# Shaping a nanobody against a bacterial DNA-binding domain

The target is a bacterial protein containing a methylated-DNA-[protein]-cysteine S-methyltransferase DNA-binding domain. The site spans helices and adjoining loops, mixing hydrophobic side chains with charged ones and exposed backbone.

Target sequence: MSTSFFQRVKHIIKRIPKGKVATYGQIAELAGNHRAARQVAWILHSSSEKQSLPWHRVVNSQGEISLKPNHGYEVQKALLKKESIELDEDGHIDLNQYLWKPSMSKWHTEL

Starting nanobody: DVQLVESGGGLVQAGGSLRLSCAASGFTFSQSIMYWGRQAPGKGREWVSGIDGGDGVAAYASSVKGRFTISRDNAKNTLYLQMNNLKPEDTALYYCAKNKRGLGFPGGGDDDLYWGQGTQVTVSS

Modelled complex:
């Protein structure tokens, strides 16, 4: 059975650990297309299954929440705070501390 | 079809309380982030509060934090807003809303939301 990019993206997002974040570009790279960060955003934010995903753990390359104020920004910030992930005064998450760093030896061939 | 129907508005004296309801249908309510917004006469829409579908984690605009409480009953597909210590500046048409594309789209605006018809809240001094 071929595993689509769509299915690989969803699988990767499901595995982001509590207390960590991933970037759209990182997920795209892990799913096999490092240039597809916008497609990752589309998959995450338009999928009917997205509420079962830890969607709040996905941020942009600057460590910022990409959702606009009044359109999910505040809820995502609250979800991250519940996991002890704080945004600084400029709205950035410290990626040195919070970026998920999966080991290639931990990835299964099931992707 | 997505339907959002607000109720529970009315006229109340300053310092009073109201509880708004939003009956939802046409989508998987339990999986959707839900919002309350409001629009005072002659002003644009203002976000009031939002609540996650999963754990029910809520966020509030600073102008209402500590006075308003958002909640949801996923079994009844109903969103609530408990409004306490109401002030004349809370007078507005109150709407519930949801993202058209699930969680919201990066770069999206108000056109990416379904809004209900609204319920009027009028707070007299």
């Amino acid at each position: 059975m071929s595993t689509s990019f769509f299915q690989r993206v969803k699988h990767i997002i499901k595995r982001i650990p509590k207390g960590k974040v991933a970037t759209y570009g990182q997920i795209a790279e892990l799913a096999g297309n490092h240039r597809a960060a916008r497609q990752v955003a589309w998959i995450l934010h338009s999928s009917s299954e997205k509420q079962s995903l830890p969607w709040h753990r996905v941020v942009n390359s600057q460590g910022e929440i990409s959702l606009k104020p009044n359109h999910g920004y505040e809820v995502q910030k609250a979800l991250l705070k519940k996991e002890s992930i704080e945004l600084d005064e400029d709205g950035h998450i410290d990626l040195n501390q919070y970026l998920w760093k999966p080991s290639m030896s931990k990835w299964h061939t099931e992707l | 079809d997505v339907q959002l129907v607000e109720s529970g508005g009315g006229l109340v004296q300053a310092g009073g309380s109201l509880r708004l309801s939003c009956a939802a249908s046409g989508f998987t309510f339990s999986q959707s982030i839900m919002y309350w917004g409001r629009q005072a006469p002659g002003k644009g829409r203002e976000w009031v509060s939002g609540i996650d579908g999963g754990d029910g984690v809520a966020a509030y605009a600073s102008s209402v934090k500590g006075r308003f409480t958002i909640s949801r009953d996923n079994a009844k597909n109903t969103l609530y807003l408990q409004m306490n210590n109401l002030k004349p500046e809370d007078t507005a048409l109150y709407y519930c809303a949801k993202n058209k594309r699930g969680l919201g789209f990066p770069g999206g605006g108000d056109d990416d939301l379904y809004w209900g018809q609204g319920t009027q809240v009028t707070v007299s001094s």

All structures and binding effects here are computed estimates that experiments would have to confirm. Numbering runs sequentially along each chain rather than following an antibody scheme.

At the start, the nanobody's CDR1 and CDR2 loops lie against target residues including Trp55, Val75 and Leu79, while CDR3 reaches the target's His45 and His71. Every mutation is in the nanobody, and each variant builds on the best sequence so far, the working design.

## 1. S32T and A59T

With S32T and A59T, the modelled complex seems more loosely bound. Nanobody Ser32 has no consistent partner, while Ala59 rests against target Glu74. A branched threonine may crowd that spot, but the variant cannot be placed reliably enough to tell.

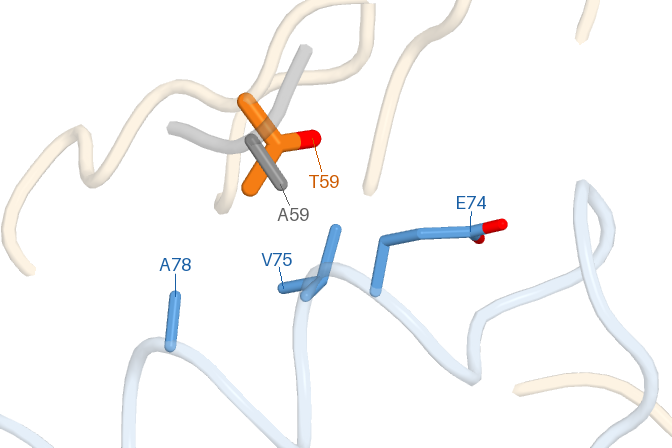
A59T, with the old side chain in gray, the new one in orange, and target Glu74, Val75 and Ala78 in blue. Dashes in these pictures mark polar contacts in a single prediction; the discussion ignores those that don't recur across predictions.

## 2. Y35H, G50D and G102P

The Y35H/G50D/G102P variant is predicted to bind less strongly. Nanobody Tyr35 lies against target His71 and Gly72, hydrogen-bonding to the latter's backbone, while the two glycines graze target Val75 and His45. No dependable arrangement emerges afterward. Histidine's shorter reach, a charge beside valine and a stiffened CDR3 are all possible causes.

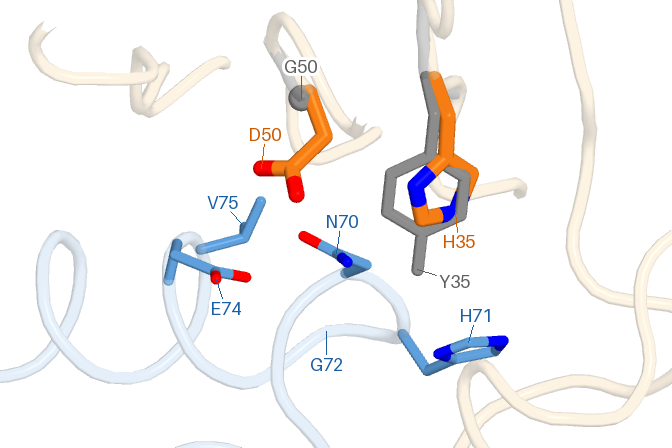
G50D and Y35H, overlaid on the earlier pose, near target His71, Gly72, Glu74 and Val75.

## 3. R101F and G104E

According to the prediction, the R101F/G104E variant binds worse than the working design. In CDR3, Arg101 brushes target Trp42, His45 and Ser46, and the Gly104 backbone hydrogen-bonds to that same histidine. The new contacts are uncertain, but glutamate may restrict a turn that glycine makes easily.

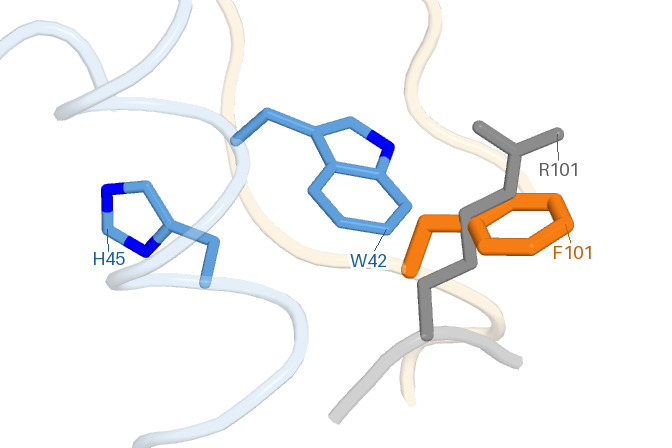
R101F beside target Trp42 and His45.

## 4. Y35E and D110L

The Y35E/D110L variant looks like a worse binder in the model. Both original residues engage target His71, with CDR3's Asp110 hydrogen-bonding through both backbone and side chain. The variant's placement is unclear, though leucine's side chain cannot hydrogen-bond and glutamate lacks tyrosine's ring. The starting sequence remains the working design.

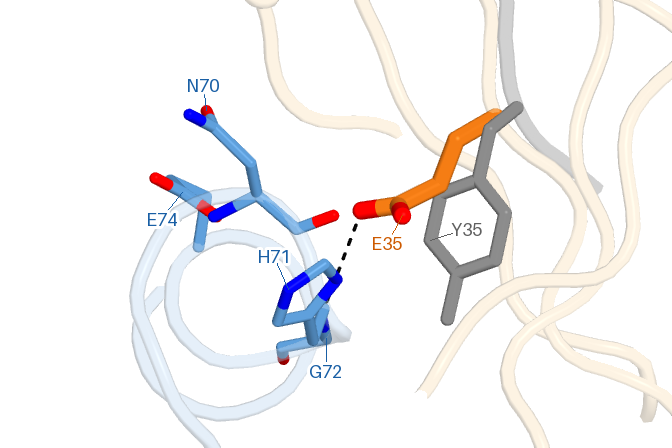
Y35E near target Asn70, His71, Gly72 and Glu74.

## 5. G56T and F105L

With G56T and F105L, the computed complex seems more tightly bound, and both mutations carry forward. Where CDR3's Phe105 meets only target Trp42, leucine nestles among Ala41, Trp42 and His45. In CDR2, Thr56 lightly reaches target Leu79 and Lys82, where glycine had no lasting contact.

Nanobody Arg101 also settles against target His45, while nanobody Gln31 and Pro106 lose some packing. Leucine may fit this helix better, although the two mutations' effects cannot be separated.

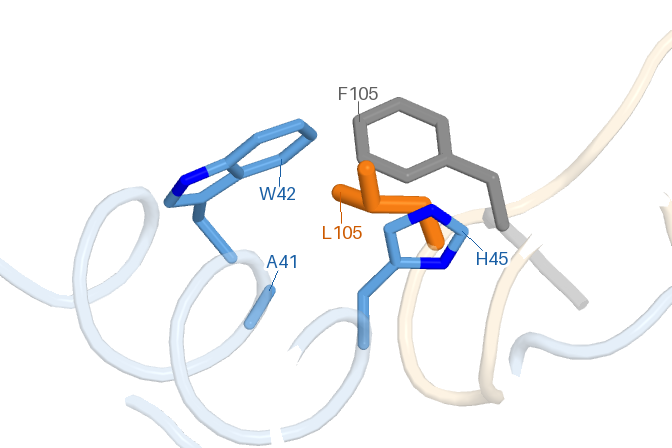
F105L beside target Ala41, Trp42 and His45.

## 6. Y35S and L113S

The Y35S/L113S variant is expected to bind far less strongly. Nanobody Tyr35 and Leu113 both press against target His71. Two small serines probably leave that ring poorly supported, and the model finds no convincing way to seat the variant.

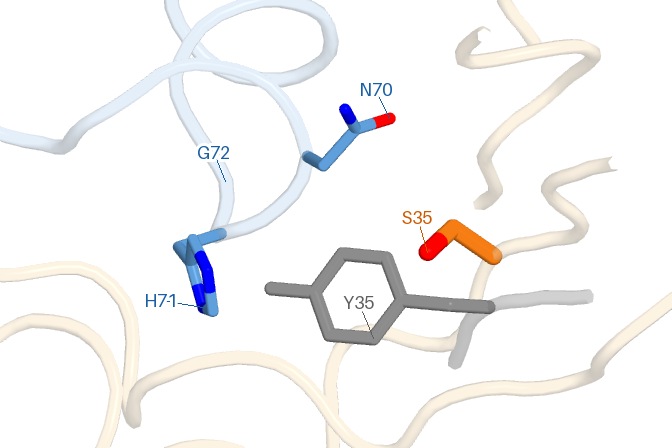
Y35S near target Asn70, His71 and Gly72.

## 7. G50E and G104S

The prediction has the G50E/G104S variant binding far worse than the working design. Nanobody Gly50 skims target Val75, and Gly104 now skims target His45 and Leu67. The replacements' contacts are unresolved. As with G50D, an acidic side chain may be unwelcome beside valine, though serine could also disturb CDR3.

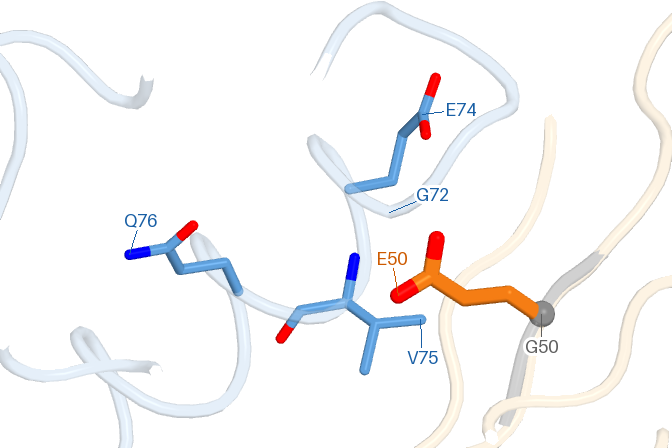
G50E, overlaid on the earlier pose, near target Gly72, Glu74, Val75 and Gln76.

## 8. Q31N and L105Q

In the model, the Q31N/L105Q variant looks like a better binder, and it becomes the working design. Shortening CDR1's Gln31 to asparagine shifts its hydrogen bond from the backbone of target Lys50 to that of Glu49, a residue it still leans against.

Nanobody Gln105 gives up leucine's contacts with target Ala41 and Trp42 but stays on His45 and adds a hydrogen bond to it. Either amide, or both, could explain the gain.

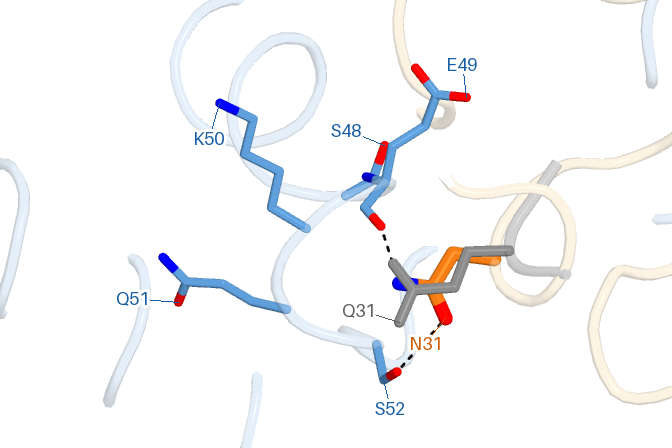
Q31N beside target Glu49, Lys50 and Gln51.

## 9. T56Y and L113Y

With T56Y and L113Y, the predicted complex seems more loosely bound. Nanobody Thr56 by now rests on target Lys82, a contact tyrosine loses. Tyr113 still meets target His71, but nanobody Tyr35 and Gly109 lose contacts with that histidine, and Leu103 loses a backbone hydrogen bond to target Ser48. The added bulk may nudge neighbours out of position.

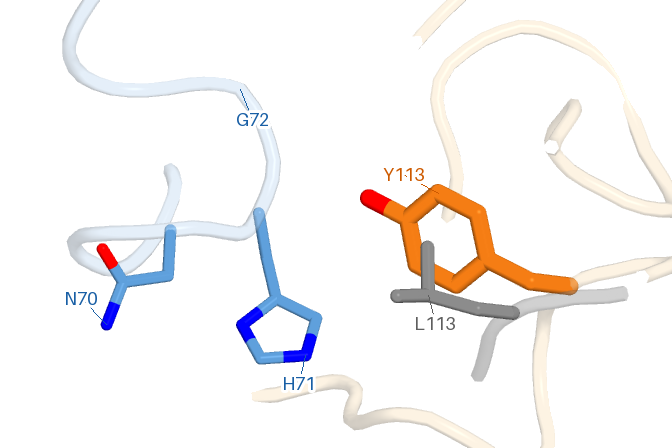
L113Y near target Asn70, His71 and Gly72.

## 10. G108A and D110E

The G108A/D110E variant is predicted to bind about as strongly, so the working design stays. In CDR3, alanine loses glycine's faint contacts with target Lys68 and His71, and glutamate trades aspartate's hydrogen bond to His71 for a glancing touch. Nanobody Tyr35 gains a bond to that histidine's backbone, which may compensate, or the lost contacts may matter little.

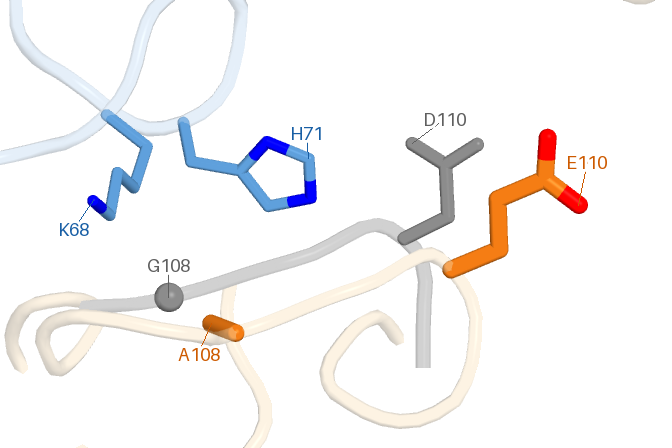
G108A and D110E beside target Lys68 and His71.

## 11. Y35R and G102A

According to the prediction, the Y35R/G102A variant binds far worse than the working design. Nanobody Tyr35 holds target His71 and Gly72, while Gly102 brushes target His45, Ser48 and Glu49. The variant has no trustworthy placement. Flexible, charged arginine probably substitutes poorly for a rigid ring, though alanine may contribute.

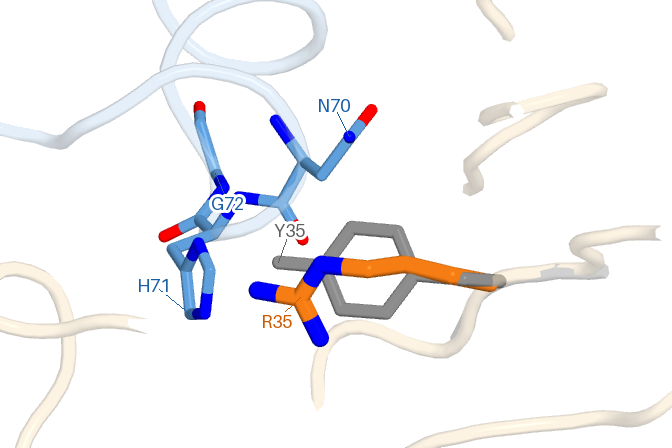
Y35R near target Asn70, His71 and Gly72.

## 12. I33Y and G102T

The I33Y/G102T variant looks like a much worse binder in the model. CDR1's Ile33 fits against target Trp55 and Val75, and CDR3's Gly102 passes close to the target's His45 helix. Both replacements are larger and may not fit, although the resulting geometry is too uncertain to confirm this.

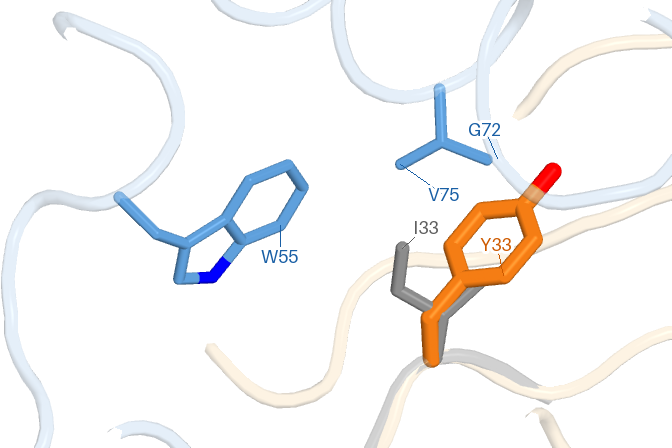
I33Y, overlaid on the earlier pose, near target Trp55, Gly72 and Val75.

## 13. D55G, Q105L and P106K

With D55G, Q105L and P106K, the modelled complex seems more tightly bound, and all three join the working design. Nanobody position 55 has no regular partner either way. Leu105 surrenders glutamine's hydrogen bond but touches target Leu67 as well as His45. Lys106 keeps proline's contact with target Ser66, adds Lys68, and forms a backbone-to-backbone hydrogen bond with Ser66.

Nanobody Tyr35 and Gly104 gain bonds to the target's His71 backbone, while Thr56 releases target Lys82 and Leu103 loses its bond to target Ser48. Replacing proline frees a backbone NH and relaxes the chain, which may help CDR3 align with the target loop. No mutation is tested alone, however.

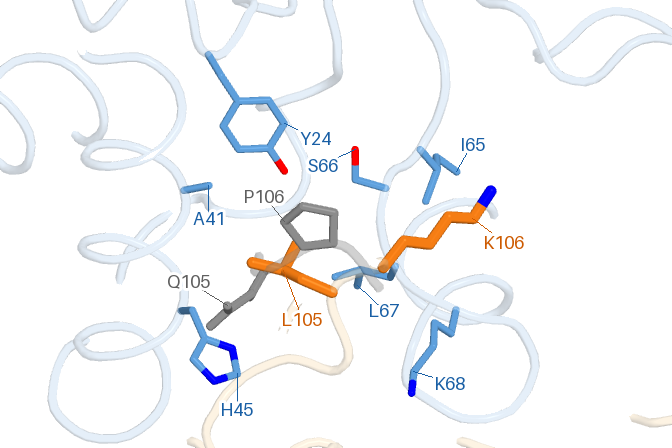
Q105L and P106K beside target His45, Ser66, Leu67 and Lys68.

## 14. I33E and A59H

The I33E/A59H variant is expected to bind far less strongly. Its contacts cannot be assigned reliably, but glutamate would bring a charge to isoleucine's hydrophobic spot against target Trp55 and Val75. Histidine may also be too large where alanine meets target Glu74.

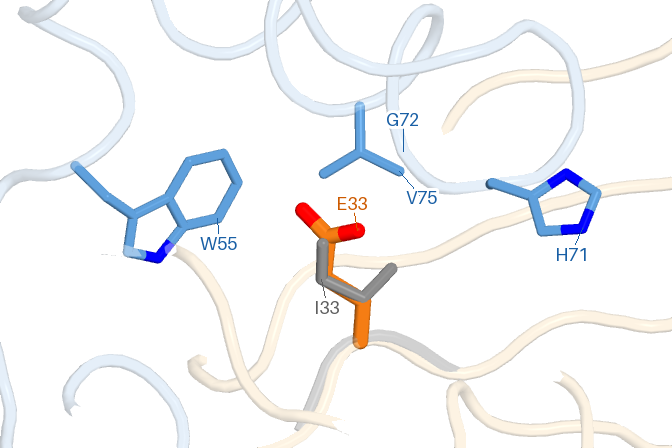
I33E, overlaid on the earlier pose, near target Trp55, His71 and Val75.

## 15. N31H and N99R

The prediction has the N31H/N99R variant binding far worse than the working design. Nanobody His31 keeps asparagine's interactions with target Glu49 and adds Gln51, while CDR3's position 99 only grazes target His71 before and after. Farther along CDR3, Gly104 loses its backbone bond to target His71, and Lys106 leaves target Lys68. These modest changes do not fully explain so large a drop.

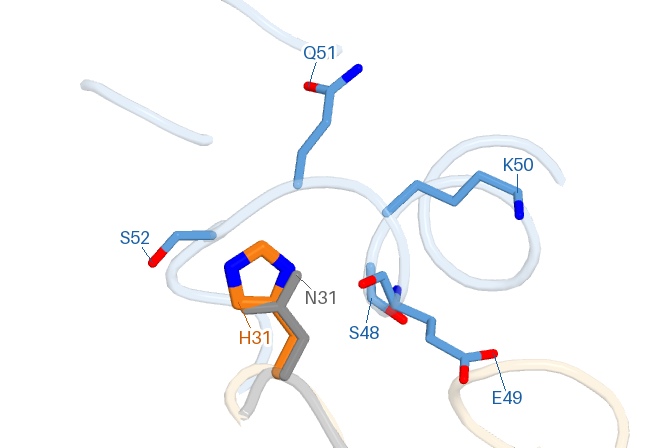
N31H beside target Glu49, Lys50 and Gln51.

## 16. T28K and V57K

As modelled, the T28K/V57K variant looks like a much worse binder. CDR1's Thr28 hardly reaches target Glu49, whereas CDR2's Val57 sits against target Ala78, Leu79 and Lys82. No clear binding geometry emerges, but lysine at 57 could both spoil the hydrophobic fit and repel the target's lysine.

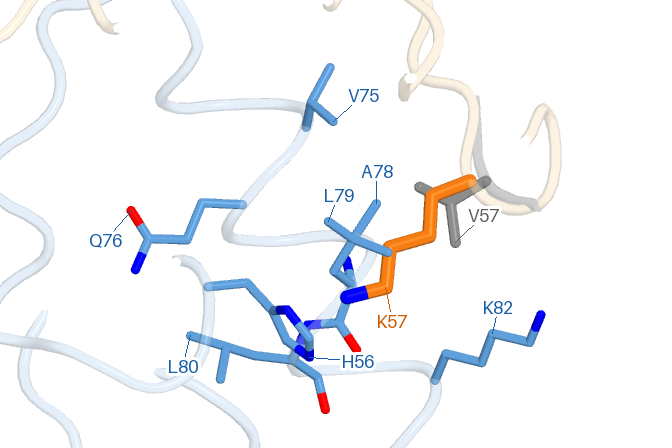
V57K, overlaid on the earlier pose, near target Ala78, Leu79 and Lys82.

## The resulting design

Variant 13 is the best overall, carrying Q31N, D55G, G56T, F105L and P106K relative to the start. It is predicted to bind far better than the starting nanobody, with moderate confidence in the modelled interface.

Final sequence: DVQLVESGGGLVQAGGSLRLSCAASGFTFSNSIMYWGRQAPGKGREWVSGIDGGGTVAAYASSVKGRFTISRDNAKNTLYLQMNNLKPEDTALYYCAKNKRGLGLKGGGDDDLYWGQGTQVTVSS

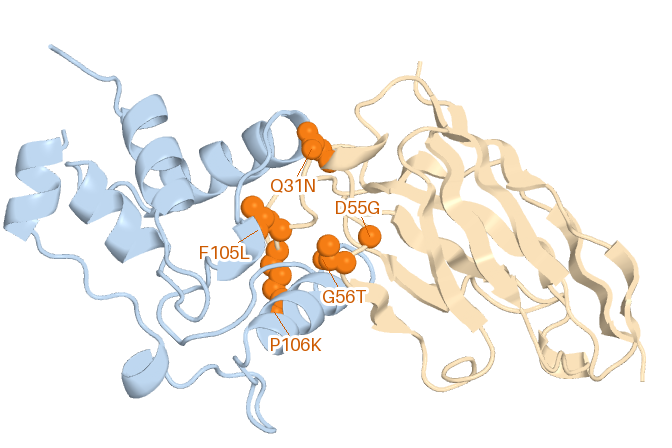
The whole final complex, with the target in pale blue, the nanobody in pale orange and side chains that differ from the start as orange spheres.

## What this target wants

The predictions favor compact hydrophobic side chains against the target's helices: nanobody Ile33 on target Trp55 and Val75, Val57 on target Ala78 and Leu79, and Ala59 beside target Glu74. At the target's His71–Gly72 loop, they favor the ring and hydroxyl of nanobody Tyr35, supported by Leu113.

Polar contacts surround this core. Target Glu49 takes hydrogen bonds from nanobody Asn31 and Ser32 and a salt bridge from Lys98. The CDR3 backbone bonds to target His45, Ser66, Lys68 and His71, with glycine at 104 and lysine at 106, while nanobody Leu103 and Leu105 cover target Leu67. Position 105 allows some choice, since leucine and glutamine each appear in improved variants.

Because mutations always come in groups, lessons about single positions remain inferences. Still, the predictions argue against replacing nanobody Tyr35, putting charge or bulk at 33, 50 and 57, or enlarging Ala59, Gly102 and Gly104.